# Antibody variants against ribosomal protein eL33

The target was the archaeal large ribosomal subunit protein eL33, or a domain of it: MSEVKVIKGMAGTIMNYRRSRHTQHTRHILIKFDGYNNDKEAAKLIGREVVWETKSGKLLRGKIVATHGRKGVVRAIFNKGLPGEALGTKLKIWK

The starting antibody Fv, numbered sequentially along each chain, was: VH: QVQLVQSGAEVKKPGASVKVSCKASGYTSTVHPIHWVRQAPGQGLEWIGYIIDLTGQTYYNQKFKNRVTMTRDTSTSTAYMELSRLRSEDTAVYYCARYIHSEGSGDTLEVIWGQGTTLTVSS VL: DIQMTQSPSSLSASVGDRVTITCKASQSIISEGDNQLNWYQQKPGKAPKLLIYAASKLASGVPSRFSGSGSGTDFTLTISPVQAEDFATYYCQQHYSSPSTFGAGTKLELK

Folding the sequences together gives this model.
Amino acid sequence: MSEVKVIKGMAGTIMNYRRSRHTQHTRHILIKFDGYNNDKEAAKLIGREVVWETKSGKLLRGKIVATHGRKGVVRAIFNKGLPGEALGTKLKIWK
Amino acid sequence: QVQLVQSGAEVKKPGASVKVSCKASGYTSTVHPIHWVRQAPGQGLEWIGYIIDLTGQTYYNQKFKNRVTMTRDTSTSTAYMELSRLRSEDTAVYYCARYIHSEGSGDTLEVIWGQGTTLTVSS
Amino acid sequence: DIQMTQSPSSLSASVGDRVTITCKASQSIISEGDNQLNWYQQKPGKAPKLLIYAASKLASGVPSRFSGSGSGTDFTLTISPVQAEDFATYYCQQHYSSPSTFGAGTKLELK
Repeated sequence: MSEVKVIKGMAGTIMNYRRSRHTQHTRHILIKFDGYNNDKEAAKLIGREVVWETKSGKLLRGKIVATHGRKGVVRAIFNKGLPGEALGTKLKIWK
Repeated sequence: QVQLVQSGAEVKKPGASVKVSCKASGYTSTVHPIHWVRQAPGQGLEWIGYIIDLTGQTYYNQKFKNRVTMTRDTSTSTAYMELSRLRSEDTAVYYCARYIHSEGSGDTLEVIWGQGTTLTVSS
Repeated sequence: DIQMTQSPSSLSASVGDRVTITCKASQSIISEGDNQLNWYQQKPGKAPKLLIYAASKLASGVPSRFSGSGSGTDFTLTISPVQAEDFATYYCQQHYSSPSTFGAGTKLELK
């Protein structure tokens, strides 16, 4: 199985929002990056900054903080909640 | 200042396809989404969709989603909209519009429009 | 989809008049305290030009005789005093949700 390197500009897909007891549940999102298919590979993404661009050109920034499950999904925390239209869309690793 | 220059007028027969280009020039190097809007003769403005420059992610108005494809070439700062299976009711002026968000004091928005591309679909 | 109902469809005014154009959204278009409502001016044969964003903020280079007001669902564009160069069609647009939608337009004709 070939190892996938983390590079700036790599695209991920927003899979879901994590529900929270606070009104900011859309700040915690689940992301899948192609080539990261287990939790060991996904852990290499922890600490990376991600960015999602709105339809009006605003950049929303988040940080990958943990793996989620065993199939390569990661969880990121954003500075602001993402709109509902972000589900299923792409974001990028920034740092 | 940013300018958007669109490709020239097109005349097409029903069933054909058209690809309109929208080239950005000017002062900004930051990524900005491109929206496409059309206006049939004597009618109002109709939103077609957008492409996110950063990721290439698109969103199409459901009315067009099986017939429209939006792409961009970041190396040339050019966005494209292709409309297939043309009908006479697709006759319109097609505009690109770039949304420019500045995070400075008070957050500002600019919307820069291309000059428009006239499409005529007739047999 | 959010419907934008714009009225009147046309009006006539003289230079110096105060005119008011209304736009009603079928649901609230507030996101994070900001109304996601733009106003555009379009002259014949030209692309639209942004006048107002966020319901009330004046776009760069737009004269202060243009102003926007309203919140939630009901919005107003005011031109006072009307100048000869203000002959045009005016559109509101919600940018709250996709698909983005425009009002049907208001044609301002000078007497």

All structures and outcomes here were computed rather than measured, so read every effect on binding as a prediction.

Step 1. The edit was heavy-chain T55Q, in CDR-H2, where the threonine lay against target K90, L91 and K92. Under T55Q, predicted affinity for the target went down, and the starting design was retained. The variant could not be placed reliably on the target, so its contacts were unknown. A long, flexible glutamine may have fitted this surface less well than a compact threonine.

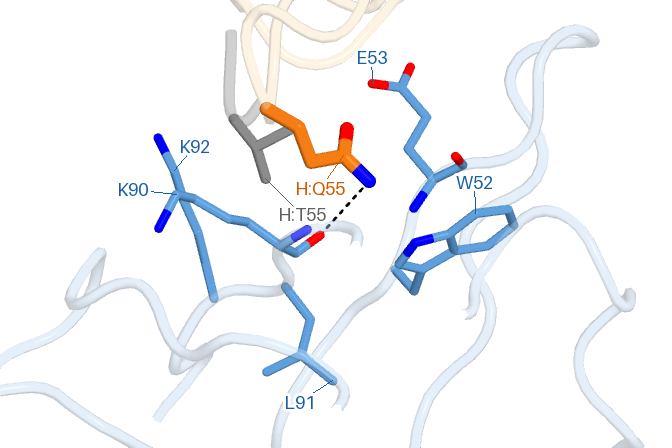
Heavy-chain T55Q is shown near target K90, L91 and K92, with the old side chain gray, the new one orange and target residues blue. Throughout, dashed lines are the polar contacts of just the one model drawn; the discussion ignores those that don't recur across predictions.

Step 2. Heavy-chain L54V was paired with light-chain H95D. The leucine rested on target E53 and K92 and hydrogen-bonded to both through its backbone, and the histidine did the same with target K55. Our model estimated that the pair diminished binding, and it was dropped. With no dependable structure for the variant, neither the cause nor the responsible edit could be identified.

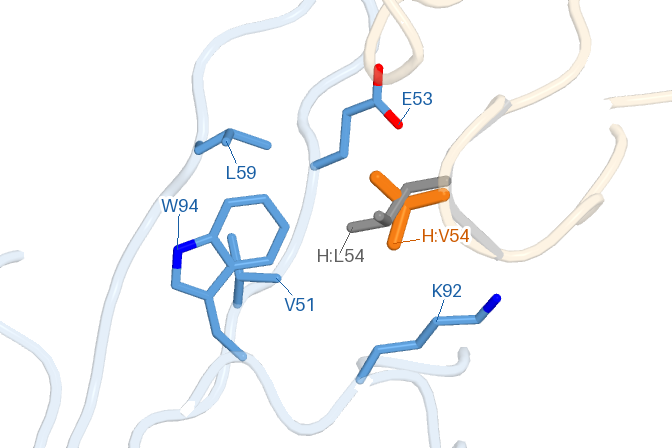
Heavy-chain L54V is shown with target V51, E53 and K92.

Step 3. Light-chain S98K replaced a CDR-L3 serine that hydrogen-bonded to target E85. The S98K variant's predicted affinity decreased sharply, so the serine stayed. No trustworthy binding geometry emerged. A lysine might seem a natural partner for a glutamate, but target K55 also lay near this loop, and repulsion from it, or simple crowding, could account for the loss.

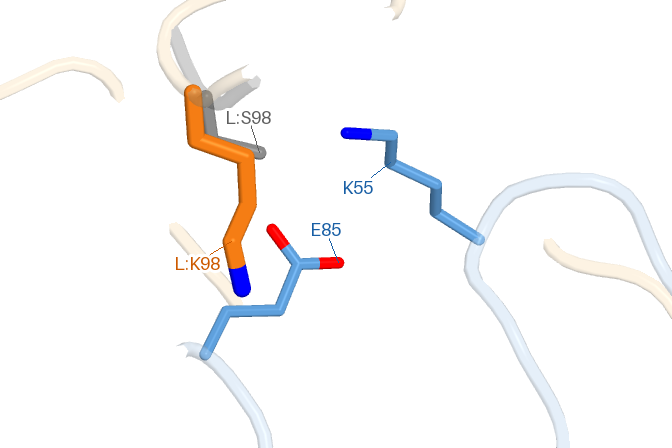
Light-chain S98K is laid onto the earlier design's pose, beside target K55 and E85.

Step 4. Light-chain Y96D changed a tyrosine whose backbone hydrogen-bonded to target K55. Under Y96D, modelled affinity held roughly steady, and the edit was not carried forward. The aspartate made the same backbone bond, while light-chain H95 gained contact with target S56. A main-chain bond can survive a very different side chain, which probably explained the tolerance.

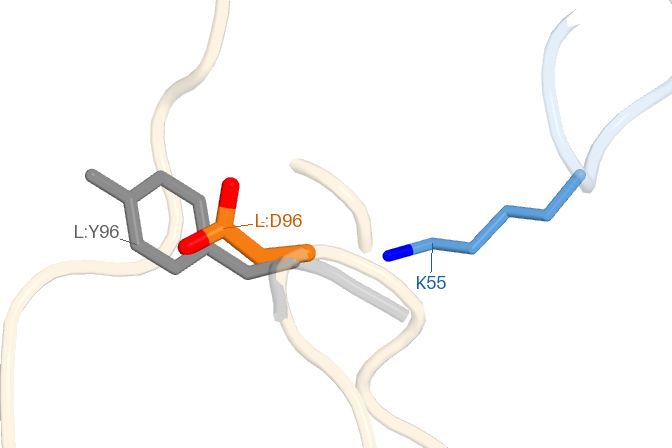
Light-chain Y96D is shown next to target K55.

Step 5. The edits were heavy-chain I52S/L109S. The CDR-H2 isoleucine sat against target E53, and the CDR-H3 leucine only grazed target S56. Our model estimated that I52S/L109S greatly diminished binding, and both edits were discarded. The variant's placement was too uncertain to read contacts from. Exchanging large hydrophobic side chains for serines may have removed packing or support for the loops, but neither edit was tested alone.

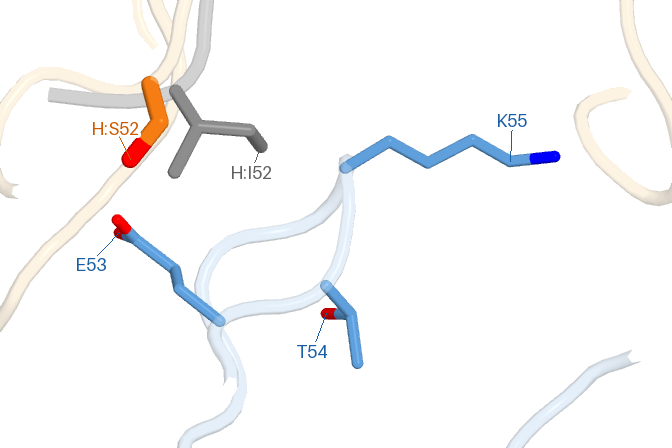
Heavy-chain I52S is overlaid on the earlier design's pose, with target E53, T54 and K55.

Step 6. Heavy-chain V31N/D53G altered positions in CDR-H1 and CDR-H2 that each just brushed target E53. The variant's computed affinity increased, making it the best design so far. The asparagine remained marginal, but the glycine backbone hydrogen-bonded to target E53. Heavy-chain P33 also settled against that glutamate, and heavy-chain D107 formed a salt bridge with target K58. Removing an acid from beside another acid plausibly let the loop approach, although a contribution from the asparagine could not be excluded.

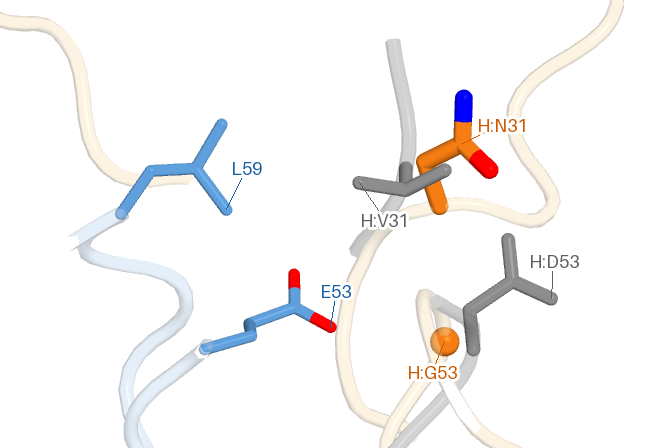
Heavy-chain V31N/D53G is shown with target E53 and L59.

Step 7. Light-chain S97P replaced a serine in glancing contact with target K55. Under S97P, predicted affinity went up, and the proline joined the best design so far. It only skimmed target K55 and E85, but other light-chain contacts changed. Light-chain E32 reached target P83, light-chain H95 hydrogen-bonded to target S56, and light-chain Y96 traded its backbone bond to target K55 for contact with target E85. Proline restricts the backbone, so it may have held CDR-L3 in a shape that presented its neighbours better.

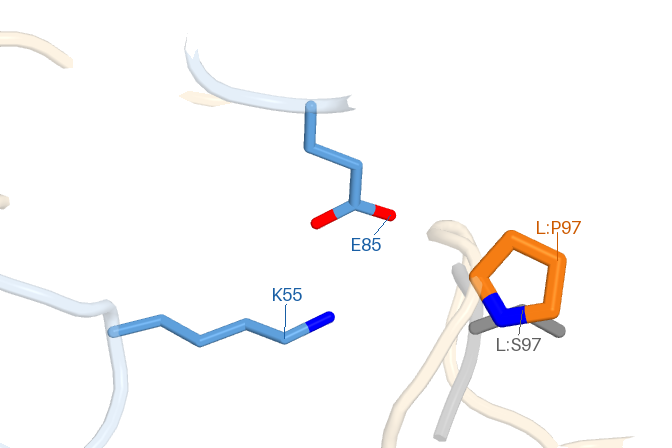
Light-chain S97P is shown beside target K55 and E85.

Step 8. Light-chain S31R changed a CDR-L1 serine that lightly touched target P83. Our model estimated that S31R diminished binding, and it was set aside. The arginine did press against target P83, but light-chain E32 lost its contact there. Light-chain H95 also lost its bond to target S56, and heavy-chain Q57 its packing against target K90. The bulky side chain apparently disturbed more than it added.

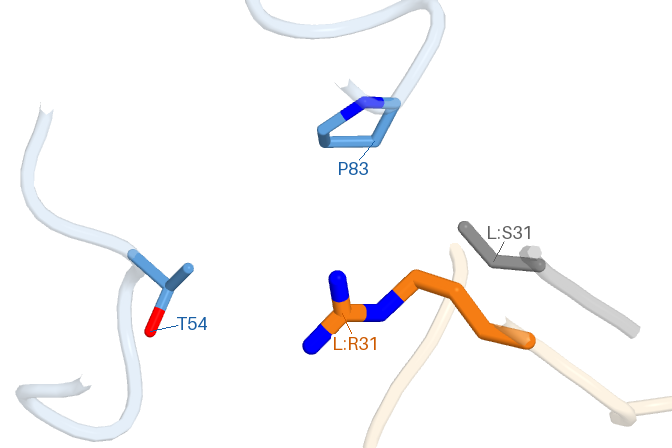
Light-chain S31R is shown with target T54 and P83.

Step 9. Heavy-chain L54V and light-chain H95D were tried again on the best design so far. Here the leucine contacted target V51, E53 and K92, with a backbone bond to E53, and the histidine engaged both target K55 and S56. The variant's predicted affinity decreased, and it was not kept. The valine made backbone bonds to target E53 and K92 but fell short of V51, while the aspartate held target K55 but lost the bond to S56. Either shortened side chain could have been responsible.

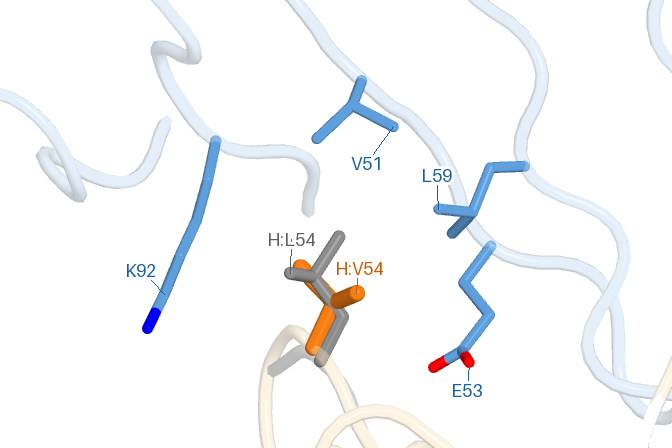
Heavy-chain L54V is shown among target V51, E53, L59 and K92.

Step 10. The edits were light-chain H95L/S98D. The histidine lay against target K55, bonded to it through the backbone and hydrogen-bonded to target S56; the serine hydrogen-bonded to target K55 and E85. Under H95L/S98D, computed affinity went up, and this became the best design so far. The leucine kept the contacts with target K55 but not the bond to S56. The aspartate formed a salt bridge with target K55 and kept a backbone bond to target E85, despite their like charges. The salt bridge may have outweighed that repulsion, consistent with the result for lysine in step 3, but the leucine could also have helped.

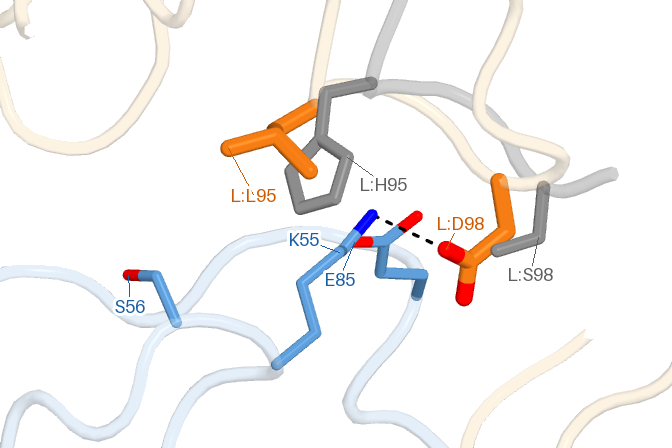
Light-chain H95L/S98D is shown with target K55, S56 and E85.

Step 11. Heavy-chain Y50Q was combined with light-chain E32M. The tyrosine flanked target K55, and the glutamate rested on target L60 and P83. Our model estimated that the combination diminished binding, so neither edit was retained. The glutamine still touched target K55 and bonded to its backbone, and the methionine added contact with target T54. Light-chain Y96 switched from target E85 to K55, light-chain L95 stopped packing against that lysine, and heavy-chain L109 met target S56. The added contacts may not have compensated for weaker hydrophobic cover around the lysine, though the edits were not separated.

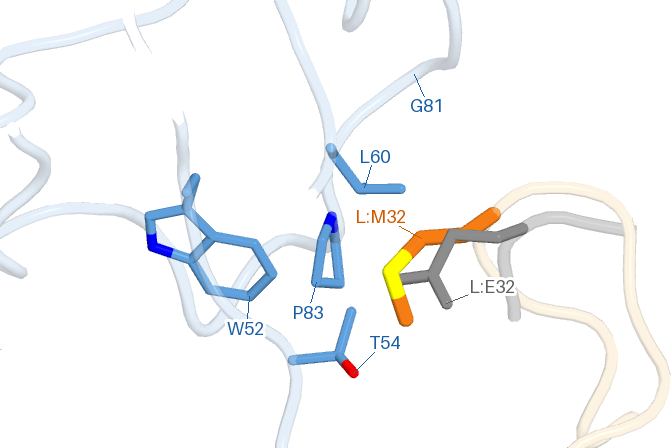
Light-chain E32M is shown near target T54, L60 and P83.

Step 12. Heavy-chain Q57T replaced a glutamine that lay along target T89 and K90 and hydrogen-bonded to the latter's backbone. The Q57T variant's predicted affinity was roughly maintained, and the glutamine stayed. The threonine touched only target T89, while heavy-chain T55 picked up target L91. The lost hydrogen bond was perhaps worth little, or was offset by the new packing.

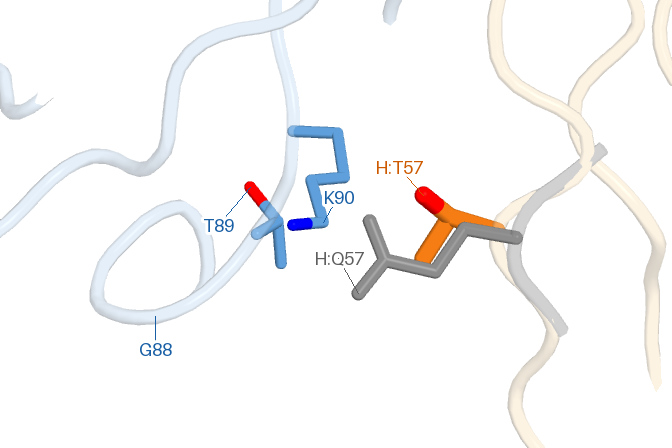
Heavy-chain Q57T is shown beside target G88, T89 and K90.

Step 13. Heavy-chain E103T came with light-chain P97G. The CDR-H3 glutamate formed a salt bridge with target R61, and the proline sat at the fringe of target K55 and E85. Under these edits, modelled affinity went down, and both were dropped. The threonine found no stable partner. The glycine gained a backbone bond to target K55, but light-chain Y96 left target P83 and E85, and light-chain D98 lost its backbone bond to target E85. A more flexible CDR-L3 would fit step 7, although this pair could not establish it.

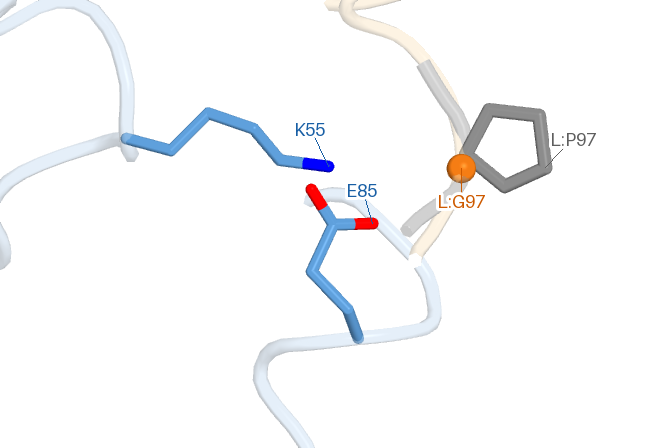
Light-chain P97G is shown with target K55 and E85.

Step 14. Heavy-chain P33F/E103L changed the CDR-H1 proline nestled against target E53, K55 and G57, along with the glutamate paired with target R61. Our model estimated that P33F/E103L diminished binding severely, and it was rejected. The antibody shifted on the target: the phenylalanine met target W52, T54, K55 and E85, and the new leucine reached target K8 and K92. Heavy-chain I52 and G53 lost their hold on target E53, and heavy-chain L54 slid from target V51 toward T89 and K90. Most likely the aromatic ring could not fit the proline's space, though it was not tested alone.

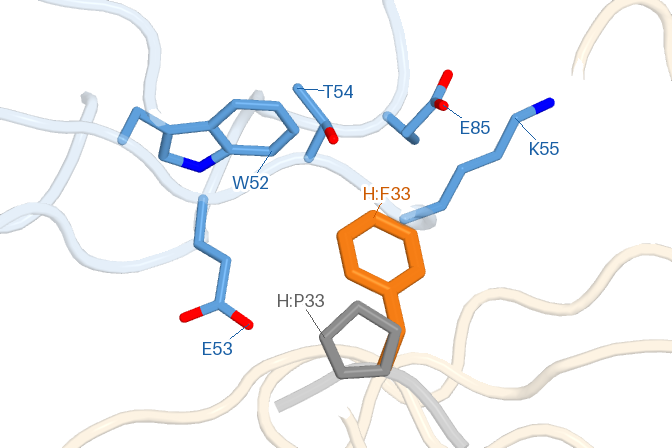
Heavy-chain P33F is shown with target W52, E53, T54, K55 and E85, with the old binder laid onto the new pose.

Step 15. Light-chain L95T replaced the leucine that lay against target K55 and bonded to it through the backbone. The L95T variant's predicted affinity decreased, so the leucine remained. The threonine kept the bond but not the packing. Heavy-chain H35 also stopped packing against target K55, heavy-chain E103 lost its salt bridge, and light-chain Y96 left target P83. Threonine was probably too short to cover the lysine's hydrocarbon stem.

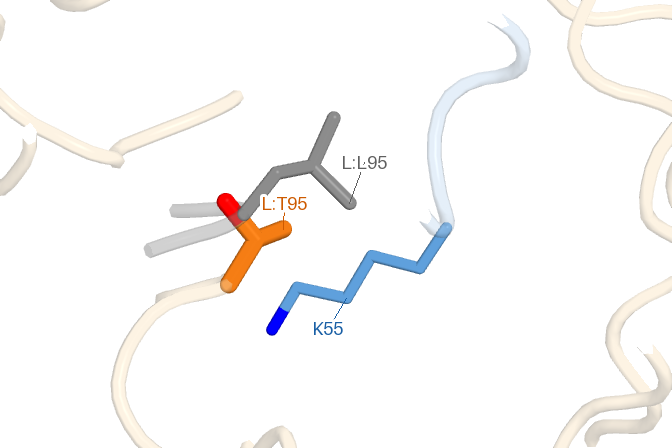
Light-chain L95T is shown next to target K55.

Step 16. Heavy-chain E103S changed only the glutamate that paired with target R61. Under E103S, predicted affinity held about steady, and the edit was not adopted. The serine made no lasting contact with the target, so the salt bridge appeared dispensable, perhaps because water satisfied those charges nearly as well. This pointed to light-chain P97G and heavy-chain P33F as the likelier causes in steps 13 and 14.

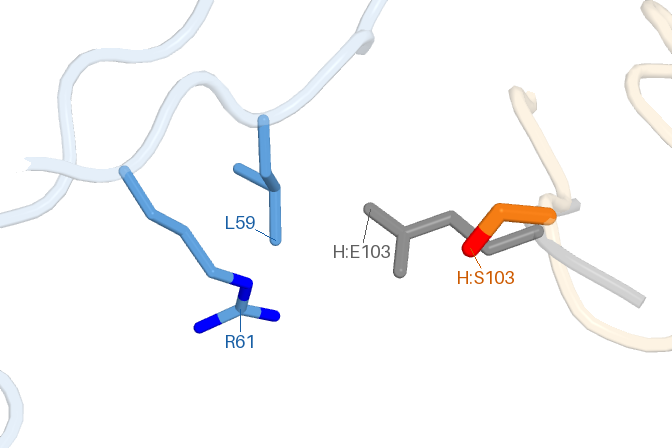
Heavy-chain E103S is shown with target L59 and R61.

The best design overall carried heavy-chain V31N/D53G and light-chain H95L/S97P/S98D. It was predicted to bind far better than the start, with a confidently modelled interface. Its sequence was: VH: QVQLVQSGAEVKKPGASVKVSCKASGYTSTNHPIHWVRQAPGQGLEWIGYIIGLTGQTYYNQKFKNRVTMTRDTSTSTAYMELSRLRSEDTAVYYCARYIHSEGSGDTLEVIWGQGTTLTVSS VL: DIQMTQSPSSLSASVGDRVTITCKASQSIISEGDNQLNWYQQKPGKAPKLLIYAASKLASGVPSRFSGSGSGTDFTLTISPVQAEDFATYYCQQLYPDPSTFGAGTKLELK

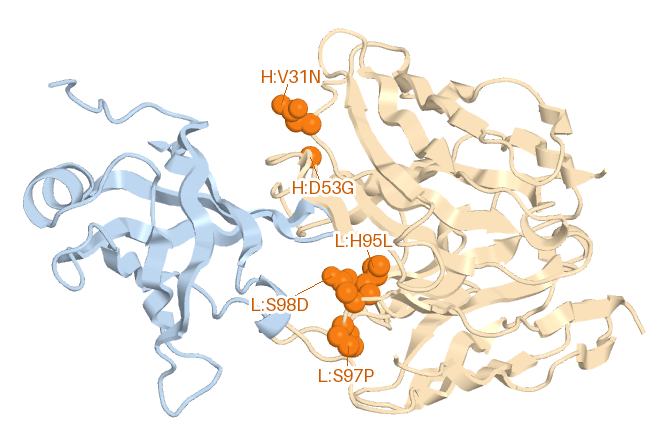
The whole final complex is shown with the target pale blue, the binder pale orange and the side chains that differ from the start as orange spheres.

Taken together, the predictions favored a binder that surrounded target K55. Heavy-chain P33, H35, Y50 and I52 and light-chain L95 packed around that lysine, and light-chain D98 met its charge. In CDR-L3, they favored a hydrophobic side chain with enough reach at 95, a rigid proline at 97 and an acid at 98. Along the target strands bearing V51, E53 and K92, they favored isoleucine at heavy-chain 52, glycine at 53, leucine at 54 and a compact threonine at 55. Several of these preferences rested on paired edits. Light-chain 96 and heavy-chain 57 and 103 each tolerated the single edit tried there.

The predictions argued against lysine at light-chain 98, threonine at light-chain 95, arginine at light-chain 31 and glutamine at heavy-chain 55. With less certainty, they also favored avoiding bulk at heavy-chain 33, glycine at light-chain 97, an acid beside target E53, and polar replacements for the hydrophobic side chains around target K55.